# Fitting a minibinder to a RusA family nuclease

A phenylalanine sits on a helix of the target, flanked by a valine and, a turn away, an arginine. The target is a RusA family crossover junction endodeoxyribonuclease from Pseudomonadota, and the binder is a 66-residue minibinder. Nothing here has been assayed: all structures and effects on binding are computed.

Target sequence: MITFEIPGDPVAKARPRAAMVGGHARLYTPAKTEKYEARVAVFGQQAMAGCPAFTGPVALSVTALFSIPPSWPKKRQAAARAGTELHTKKPDLDNVIKAIKDGLNGIVWADDSQVAVLRECRKAYSDKPRVIVHVESALAQCEGQGELLGALLA

Starting binder: MSEKEKVRVFLYMYKNGFIDLDEEIEEALRGMSSEDVLRLAKRYLKRNGLEEKFKANFEEYKSFLQ

Here is the predicted structure of the unmutated complex.
């Protein structure tokens, strides 16, 4: 299993946009999203430490930590630090998770379809904005559940 | 890959708009093996269909340094 951090404010996966190229509409990913996914890949590669990518199903956890606005009242800033005020603005958590999954393709796994389980995922605040990522194999953790599921399907 | 070659690979990626460089990225890349740096570059170029162009540029550069 691996756990690592991606320093900086979390960035969400933007939807592809259309542009005219050579008289034809083409879909493309905005530059901000592409650059963030490259950043994700750097820290993911560092965390793998030369180990081969996961080959089976994986469980993914993502904690997105946004900057605490300095303009907030001190009481509100304290609530953000304590985790009692969670992040409820854009970007959406699922779009942050999508950016992480796409950024780790070819690094932590071959394809993000291998992410069969999402565990703890949340948006919150921190004085040190970052994304905390945890990846582990889902095979060993599902042995007892796999036996139950196999009995139900028989 | 030497530190000089790692810098040149990331300048190629930066100039093509693939990545923004900051102190945290630079620190992480300096600590990586040459193999891991090449794996990162290859991933991005493969996703954008530029792998053969990068290999040609990088091969020429390596040959010049030998």
């Amino acid at each position: 299993m691996i756990t690592f951090e991606i320093p900086g404010d979390p960035v969400a996966k933007a939807r592809p946009r259309a542009a005219m190229v050579g008289g034809h509409a083409r879909l493309y990913t905005p530059a901000k999203t592409e650059k963030y996914e490259a950043r994700v890949a750097v820290f993911g590669q560092q965390a793998m430490a030369g180990c081969p990518a996961f080959t089976g199903p994986v469980a993914l956890s993502v904690t997105a930590l946004f900057s605490i606005p300095p303009s907030w009242p001190k009481k509100r800033q304290a609530a953000a630090r304590a985790g009692t005020e969670l992040h409820t603005k854009k970007p959406d958590l699922d779009n942050v998770i999508k950016a992480i999954k796409d950024g780790l393709n070819g690094i932590v796994w071959a394809d993000d379809s291998q992410v069969a389980v999402l565990r703890e995922c949340r948006k919150a605040y921190s004085d040190k904005p970052r994304v905390i990522v945890h990846v582990e194999s889902a095979l060993a953790q599902c042995e007892g559940q796999g036996e139950l599921l196999g009995a139900l399907l028989a | 890959m030497s530190e000089k070659e790692k810098v040149r690979v990331f300048l190629y990626m930066y100039k093509n708009g693939f990545i923004d460089l900051d102190e945290e990225i630079e620190e992480a890349l300096r600590g990586m093996s040459s193999e891991d740096v090449l794996r990162l570059a290859k991933r991005y170029l493969k996703r954008n269909g530029l792998e053969e162009k990068f290999k040609a540029n990088f091969e020429e550069y390596k040959s010049f340094l030998q």

Each candidate makes replacements in the working design, the best binder so far, and is compared with it.

## Y14E, E24D and R43I

Problem. Binder Y14 has no steady contact. E24 lies against target P7 and forms a salt bridge with target R39, while R43 touches target I107 and hydrogen-bonds to the N105 backbone. Do Y14E, E24D and R43I make a better binder?

Solution. No, the two are predicted to be on par, so the working design stays. D24 preserves the glutamate's contacts, and I43 touches target I107 without the hydrogen bond. Binder R47 trades its salt bridge with target E37 for contact with G103. Gains and losses may cancel.

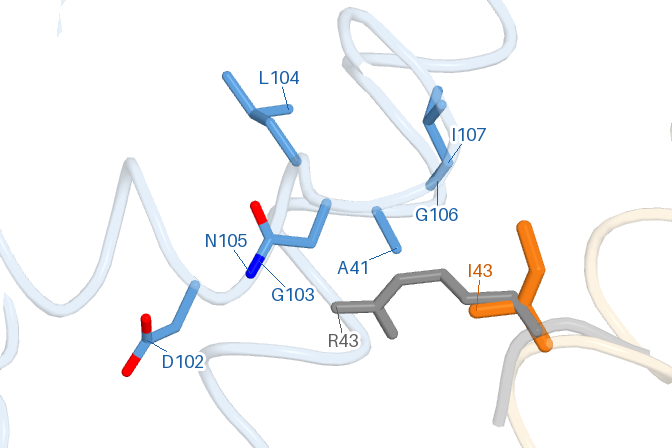
R43I near target N105 and I107, with the old side chain gray, the new one orange and target residues blue. Throughout, dashed lines are the polar contacts of just the one model drawn; the text goes by what most predictions agree on, which may be fewer bonds.

## I19L and G31S

Problem. Binder I19 rests on target A38, and G31 has no steady partner. Are I19L and G31S a good idea?

Solution. Yes, predicted affinity rises, and this becomes the working design. L19 reaches target V42 as well as A38, and S31 hydrogen-bonds to target Q46. Binder Y44 adds contacts with target A41 and the A38 backbone, though M32 leaves V42. Leucine's different branching and serine's hydroxyl could each help.

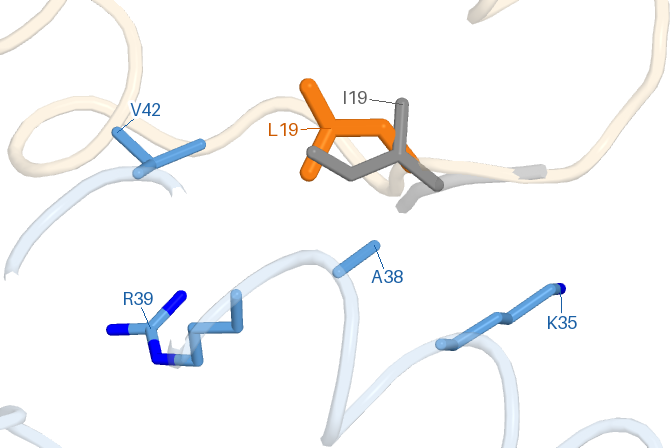
I19L beside target A38 and V42.

## M1S and Y61H

Problem. Neither binder M1 nor Y61 touches the target steadily. Do M1S and Y61H weaken binding?

Solution. No, modelled binding looks unaffected, and the working design stays. Both new residues remain outside the interface, which probably explains why. Only binder Y44's contact with target A41 is lost.

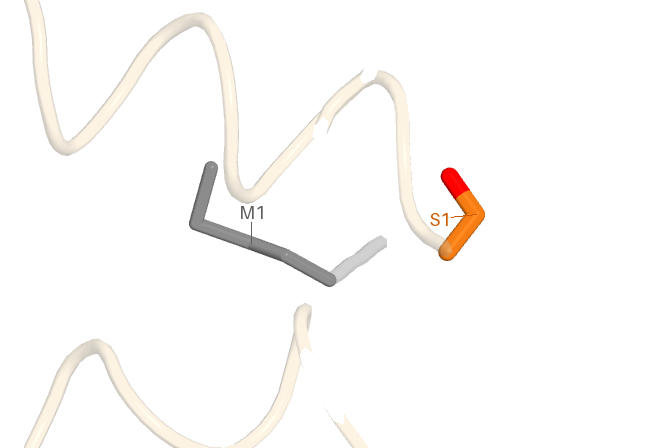
M1S, with the old binder laid onto the new pose and no target residue near enough to draw.

## D20N and Y44V

Problem. Binder D20 forms a salt bridge with target K35. Y44 covers target A38 and A41 and hydrogen-bonds to the A38 backbone. Is the candidate with D20N and Y44V better?

Solution. No, it is predicted to be poorer and is dropped. Neutral N20 only grazes target K35, V44 retains just the packing against A38, and binder L40 leaves target Q45. The lost charge pair or valine's short reach could be responsible.

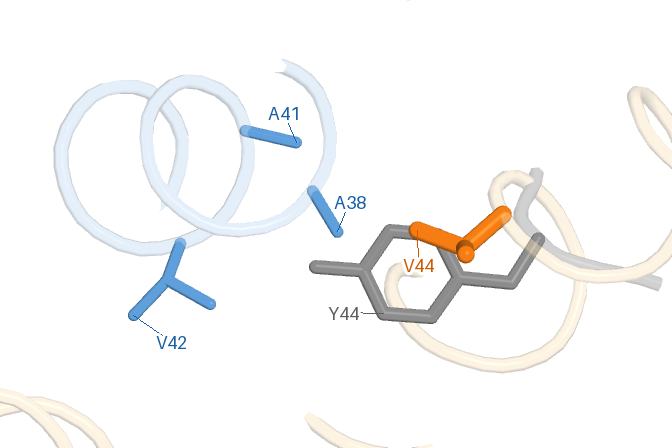
Y44V near target A38, A41 and V42.

## E24F, I25W and D36L

Problem. Binder E24 touches target P7, I25 nestles against target R39, V42 and F43, and D36 meets target Q45. Are E24F, I25W and D36L good or bad for binding?

Solution. Bad: predicted binding falls sharply, and they are discarded. The model cannot place this candidate reliably, so new contacts are unknown. Tryptophan may be too large for the space isoleucine fills, and two surface acids disappear as well.

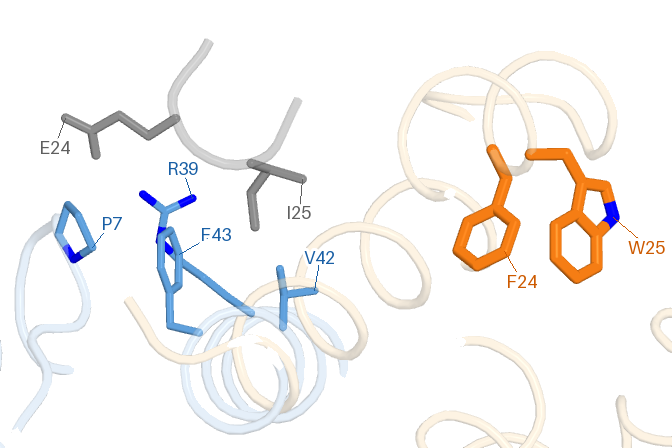
I25W and E24F laid onto the earlier pose, near target P7, R39, V42 and F43.

## A28N and D36Q

Problem. Binder A28 lies against target F43, and D36 against target Q45. Do A28N and D36Q weaken binding?

Solution. Yes, greatly, according to the prediction, so the working design stands. No dependable pose emerges. A larger, polar asparagine plausibly fits poorly against the phenylalanine ring, although D36Q may contribute.

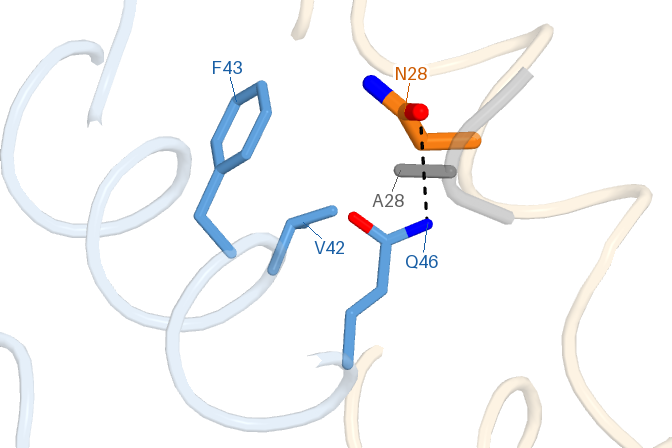
A28N beside target V42, F43 and Q46.

## K6A, F18Y and R43I

Problem. Binder K6 has no steady contact, and F18 brushes target E34, K35 and A38. R43 touches target I107 and now hydrogen-bonds to the backbone of D102, G103 and N105. Do K6A, F18Y and R43I improve the binder?

Solution. Yes, it is predicted to be much better and becomes the working design. A6 and Y18 behave like their predecessors, while I43 settles against target G106 and I107. Binder R47 again exchanges target E37 for G103, and binder R39 meets target Q45, though Y44 leaves A41.

Isoleucine may suit this nonpolar spot while leaving the nearby backbone to R47. Yet the first candidate also carries R43I without a gain, so it cannot take sole credit.

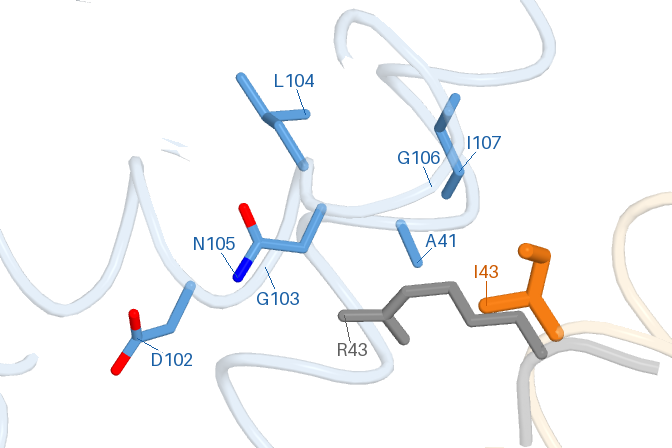
R43I beside the target's D102 to I107 stretch.

## A28V and Y44W

Problem. Binder A28 touches target F43, while Y44 rests on target A38 and bonds to its backbone. Are A28V and Y44W a good idea?

Solution. No, computed affinity drops steeply, and neither is kept. V28 adds target V42 and Q46, and W44 adds V42. However, the A38 hydrogen bond goes, as does binder S31's bond to target Q46. The extra bulk may push the surfaces out of register, so more contact need not mean a better fit.

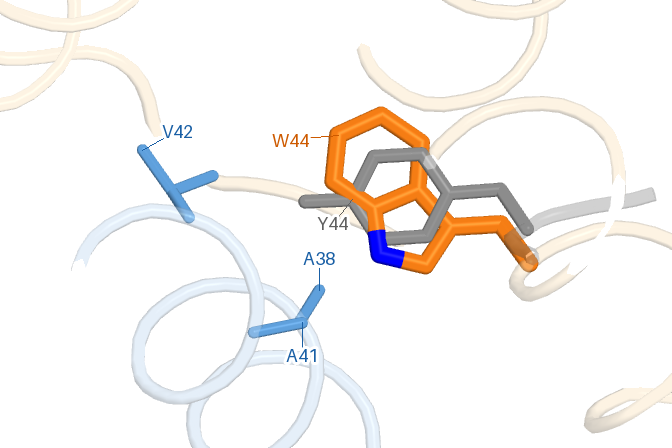
Y44W near target A38, A41 and V42.

## I25D and L29F

Problem. Binder I25 contacts target R39, V42 and F43, and L29 also leans on V42. Do I25D and L29F weaken binding?

Solution. Yes, the predicted loss is large, and the candidate is set aside. Its pose is uncertain. Aspartate would put a charge against nonpolar side chains, probably a costly move even near an arginine, and phenylalanine may crowd target V42.

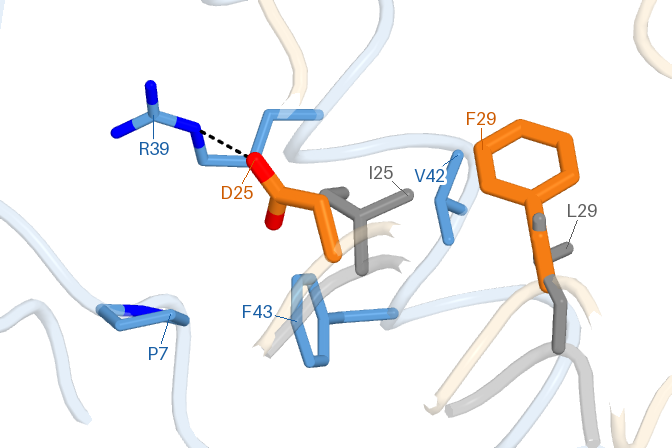
I25D and L29F near target R39, V42 and F43.

## L19F and I25L

Problem. Binder L19 sits on target A38, and I25 on target R39, V42 and F43. Do L19F and I25L give a better binder?

Solution. No, a far poorer one is predicted, and the working design stays. F19 only skims target K35 and A38, while L25 keeps isoleucine's partners. Binder D36 and Y44 lose their hydrogen bonds to the backbone of target G50 and A38. A poorly seated ring or leucine's different shape may shift the binder, but the contacts do not say which.

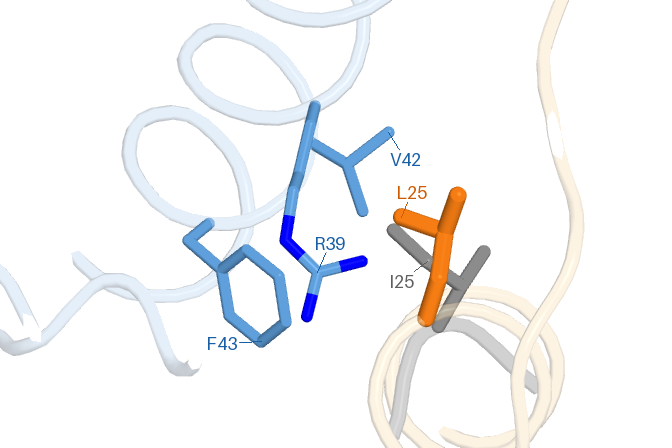
I25L against target R39, V42 and F43.

## E24S, L29F and R47H

Problem. Binder E24 touches target P7 and pairs with target R39, and L29 meets target V42. R47 hydrogen-bonds to the backbone of target D102, G103 and N105. Are E24S, L29F and R47H good or bad for binding?

Solution. Bad: modelled binding drops heavily, and none is retained. No trustworthy pose is found. Histidine lacks arginine's reach and serine cannot form the salt bridge, while L29F is again a suspect.

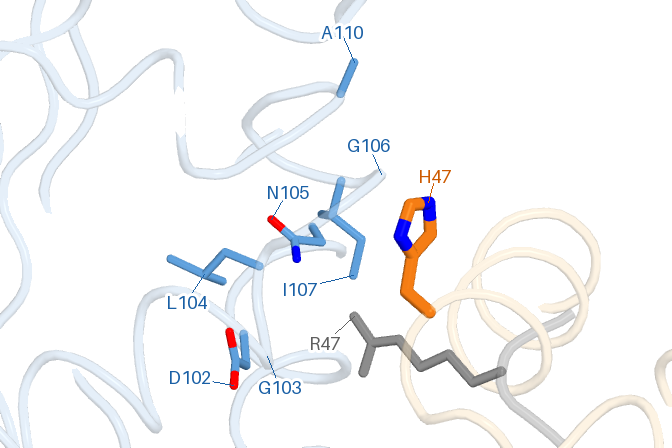
R47H near target D102, G103 and N105.

## E24R and A28E

Problem. Binder E24 lies by target P7 and R39, and A28 faces target F43. Do E24R and A28E weaken binding?

Solution. Yes, severely in the prediction, so both are dropped. The model settles on no clear arrangement. R24 would likely repel target R39, and E28 would press a charge against the aromatic ring.

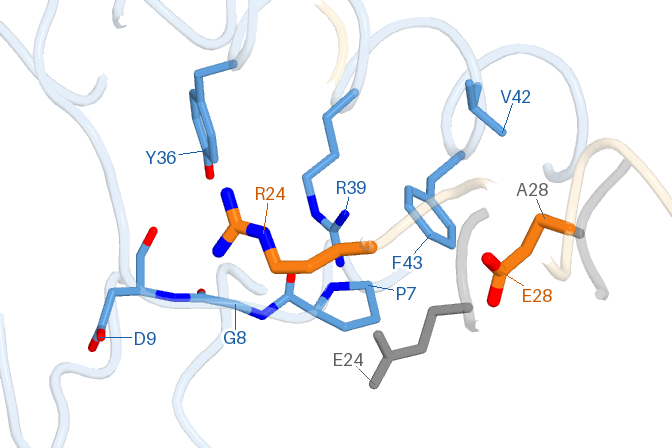
A28E and E24R laid onto the earlier pose, near target P7, R39 and F43.

## R39K and R47K

Problem. The binder's own R39 touches target Q45, and R47 bonds to the backbone of target D102, G103 and N105. Is the version with R39K and R47K better?

Solution. No, it is predicted to be much poorer and is not adopted. K39 hardly reaches target Q45 and G106, K47 holds only D102, and binder Y44 loses its hydrogen bond. Charge is preserved, which suggests that arginine's broad guanidinium group, able to bridge several carbonyls, matters in at least one position.

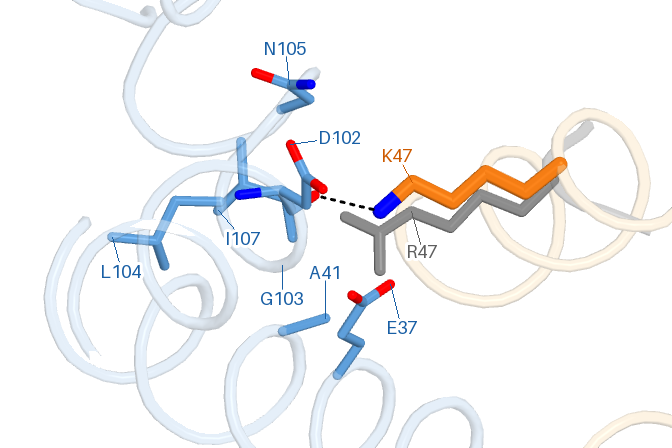
R47K near target D102, G103 and N105.

## R39N and L40K

Problem. Binder R39 meets target Q45, and L40 lies across target A41, V42 and Q45. Are R39N and L40K a good idea?

Solution. No, expected binding falls a long way, leaving the working design unchanged. The pose cannot be determined with confidence. Lysine would probably bury a charge against target A41 and V42, and asparagine may be too short to reach Q45.

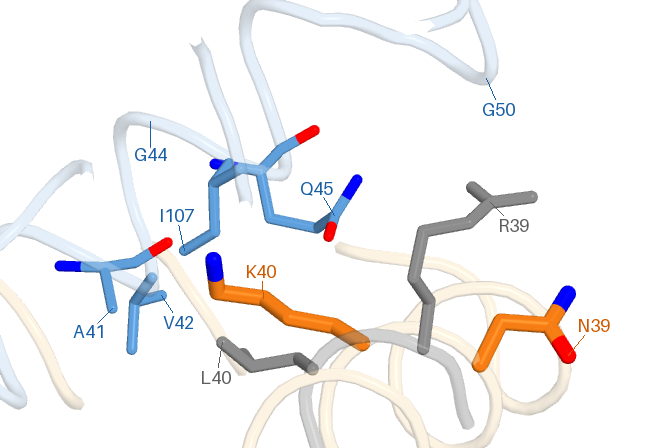
L40K and R39N laid onto the earlier pose, near target A41, V42 and Q45.

## A28L, L29F and D36M

Problem. Binder A28 and L29 contact target F43 and V42 respectively, and D36 hydrogen-bonds to the target G50 backbone. Do A28L, L29F and D36M weaken binding?

Solution. Yes, a large loss is predicted, and they are discarded. No reliable placement results. Enlarging adjacent residues may overfill the interface even with nonpolar groups, and methionine cannot reproduce aspartate's hydrogen bond.

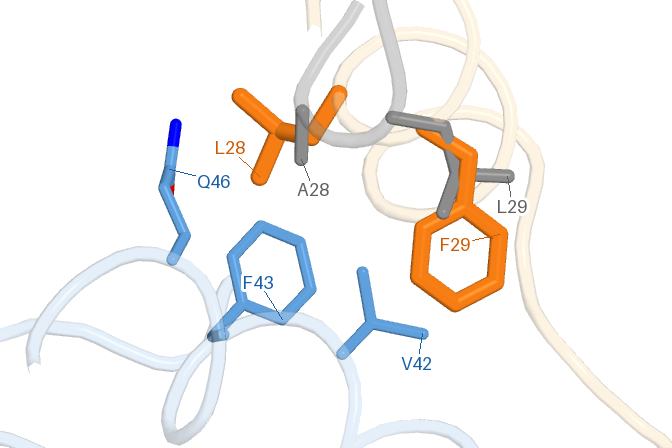
A28L and L29F laid onto the earlier pose, near target V42, F43 and Q46.

## I25V and Y44L

Problem. Binder I25 touches target R39, V42 and F43, while Y44 covers target A38 and bonds to its backbone. Do I25V and Y44L make a better binder?

Solution. Yes, it is predicted to be better and becomes the working design. V25 keeps the same partners, L44 stays on target A38 without the hydrogen bond, and binder M32 regains target V42. Binder E24 loses its salt bridge, and binder R39 no longer packs against target Q45. Modest trimming may let the helices sit more snugly, though neither replacement is tested alone.

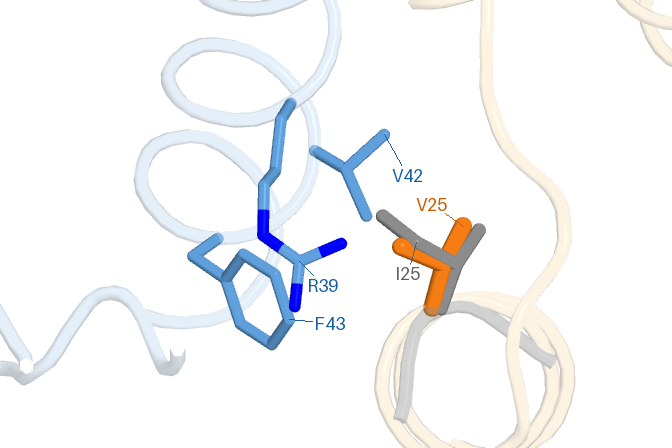
I25V against target R39, V42 and F43.

## What this target wants

The best design overall carries K6A, F18Y, I19L, I25V, G31S, R43I and Y44L. It is predicted to bind far better than the start, with a confidently modelled interface.

Final binder: MSEKEAVRVFLYMYKNGYLDLDEEVEEALRSMSSEDVLRLAKILLKRNGLEEKFKANFEEYKSFLQ

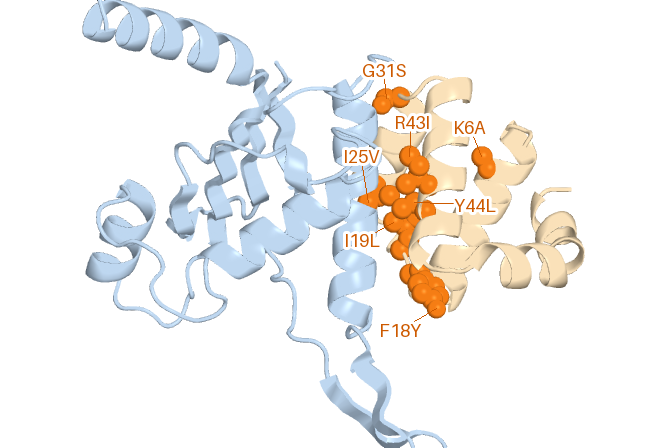
The final complex, with the target pale blue, the binder pale orange and side chains that differ from the start as orange spheres.

The predictions favor compact, nonpolar side chains over target A38, A41, V42 and F43: valine or isoleucine at binder position 25, alanine at 28, and leucine at 19, 29, 40 and 44. Binder M32 extends this cover, and I43 meets target I107.

Around that core, they favor acids at binder 20 and 22, facing target K35 and R39, and hydrogen bonds from S31 to target Q46 and from D36 to the target G50 backbone. Arginine is preferred at binder 39, bonding to target Q45 and the G106 backbone, and at 47, bonding to the backbone of target E37, G103 and N105.

Candidates that enlarge position 28, put aromatic rings at 19, 25 or 29, bring charge into the core, or replace those arginines all fare much worse in the predictions. Because replacements always come in groups, these preferences are inferences from combinations.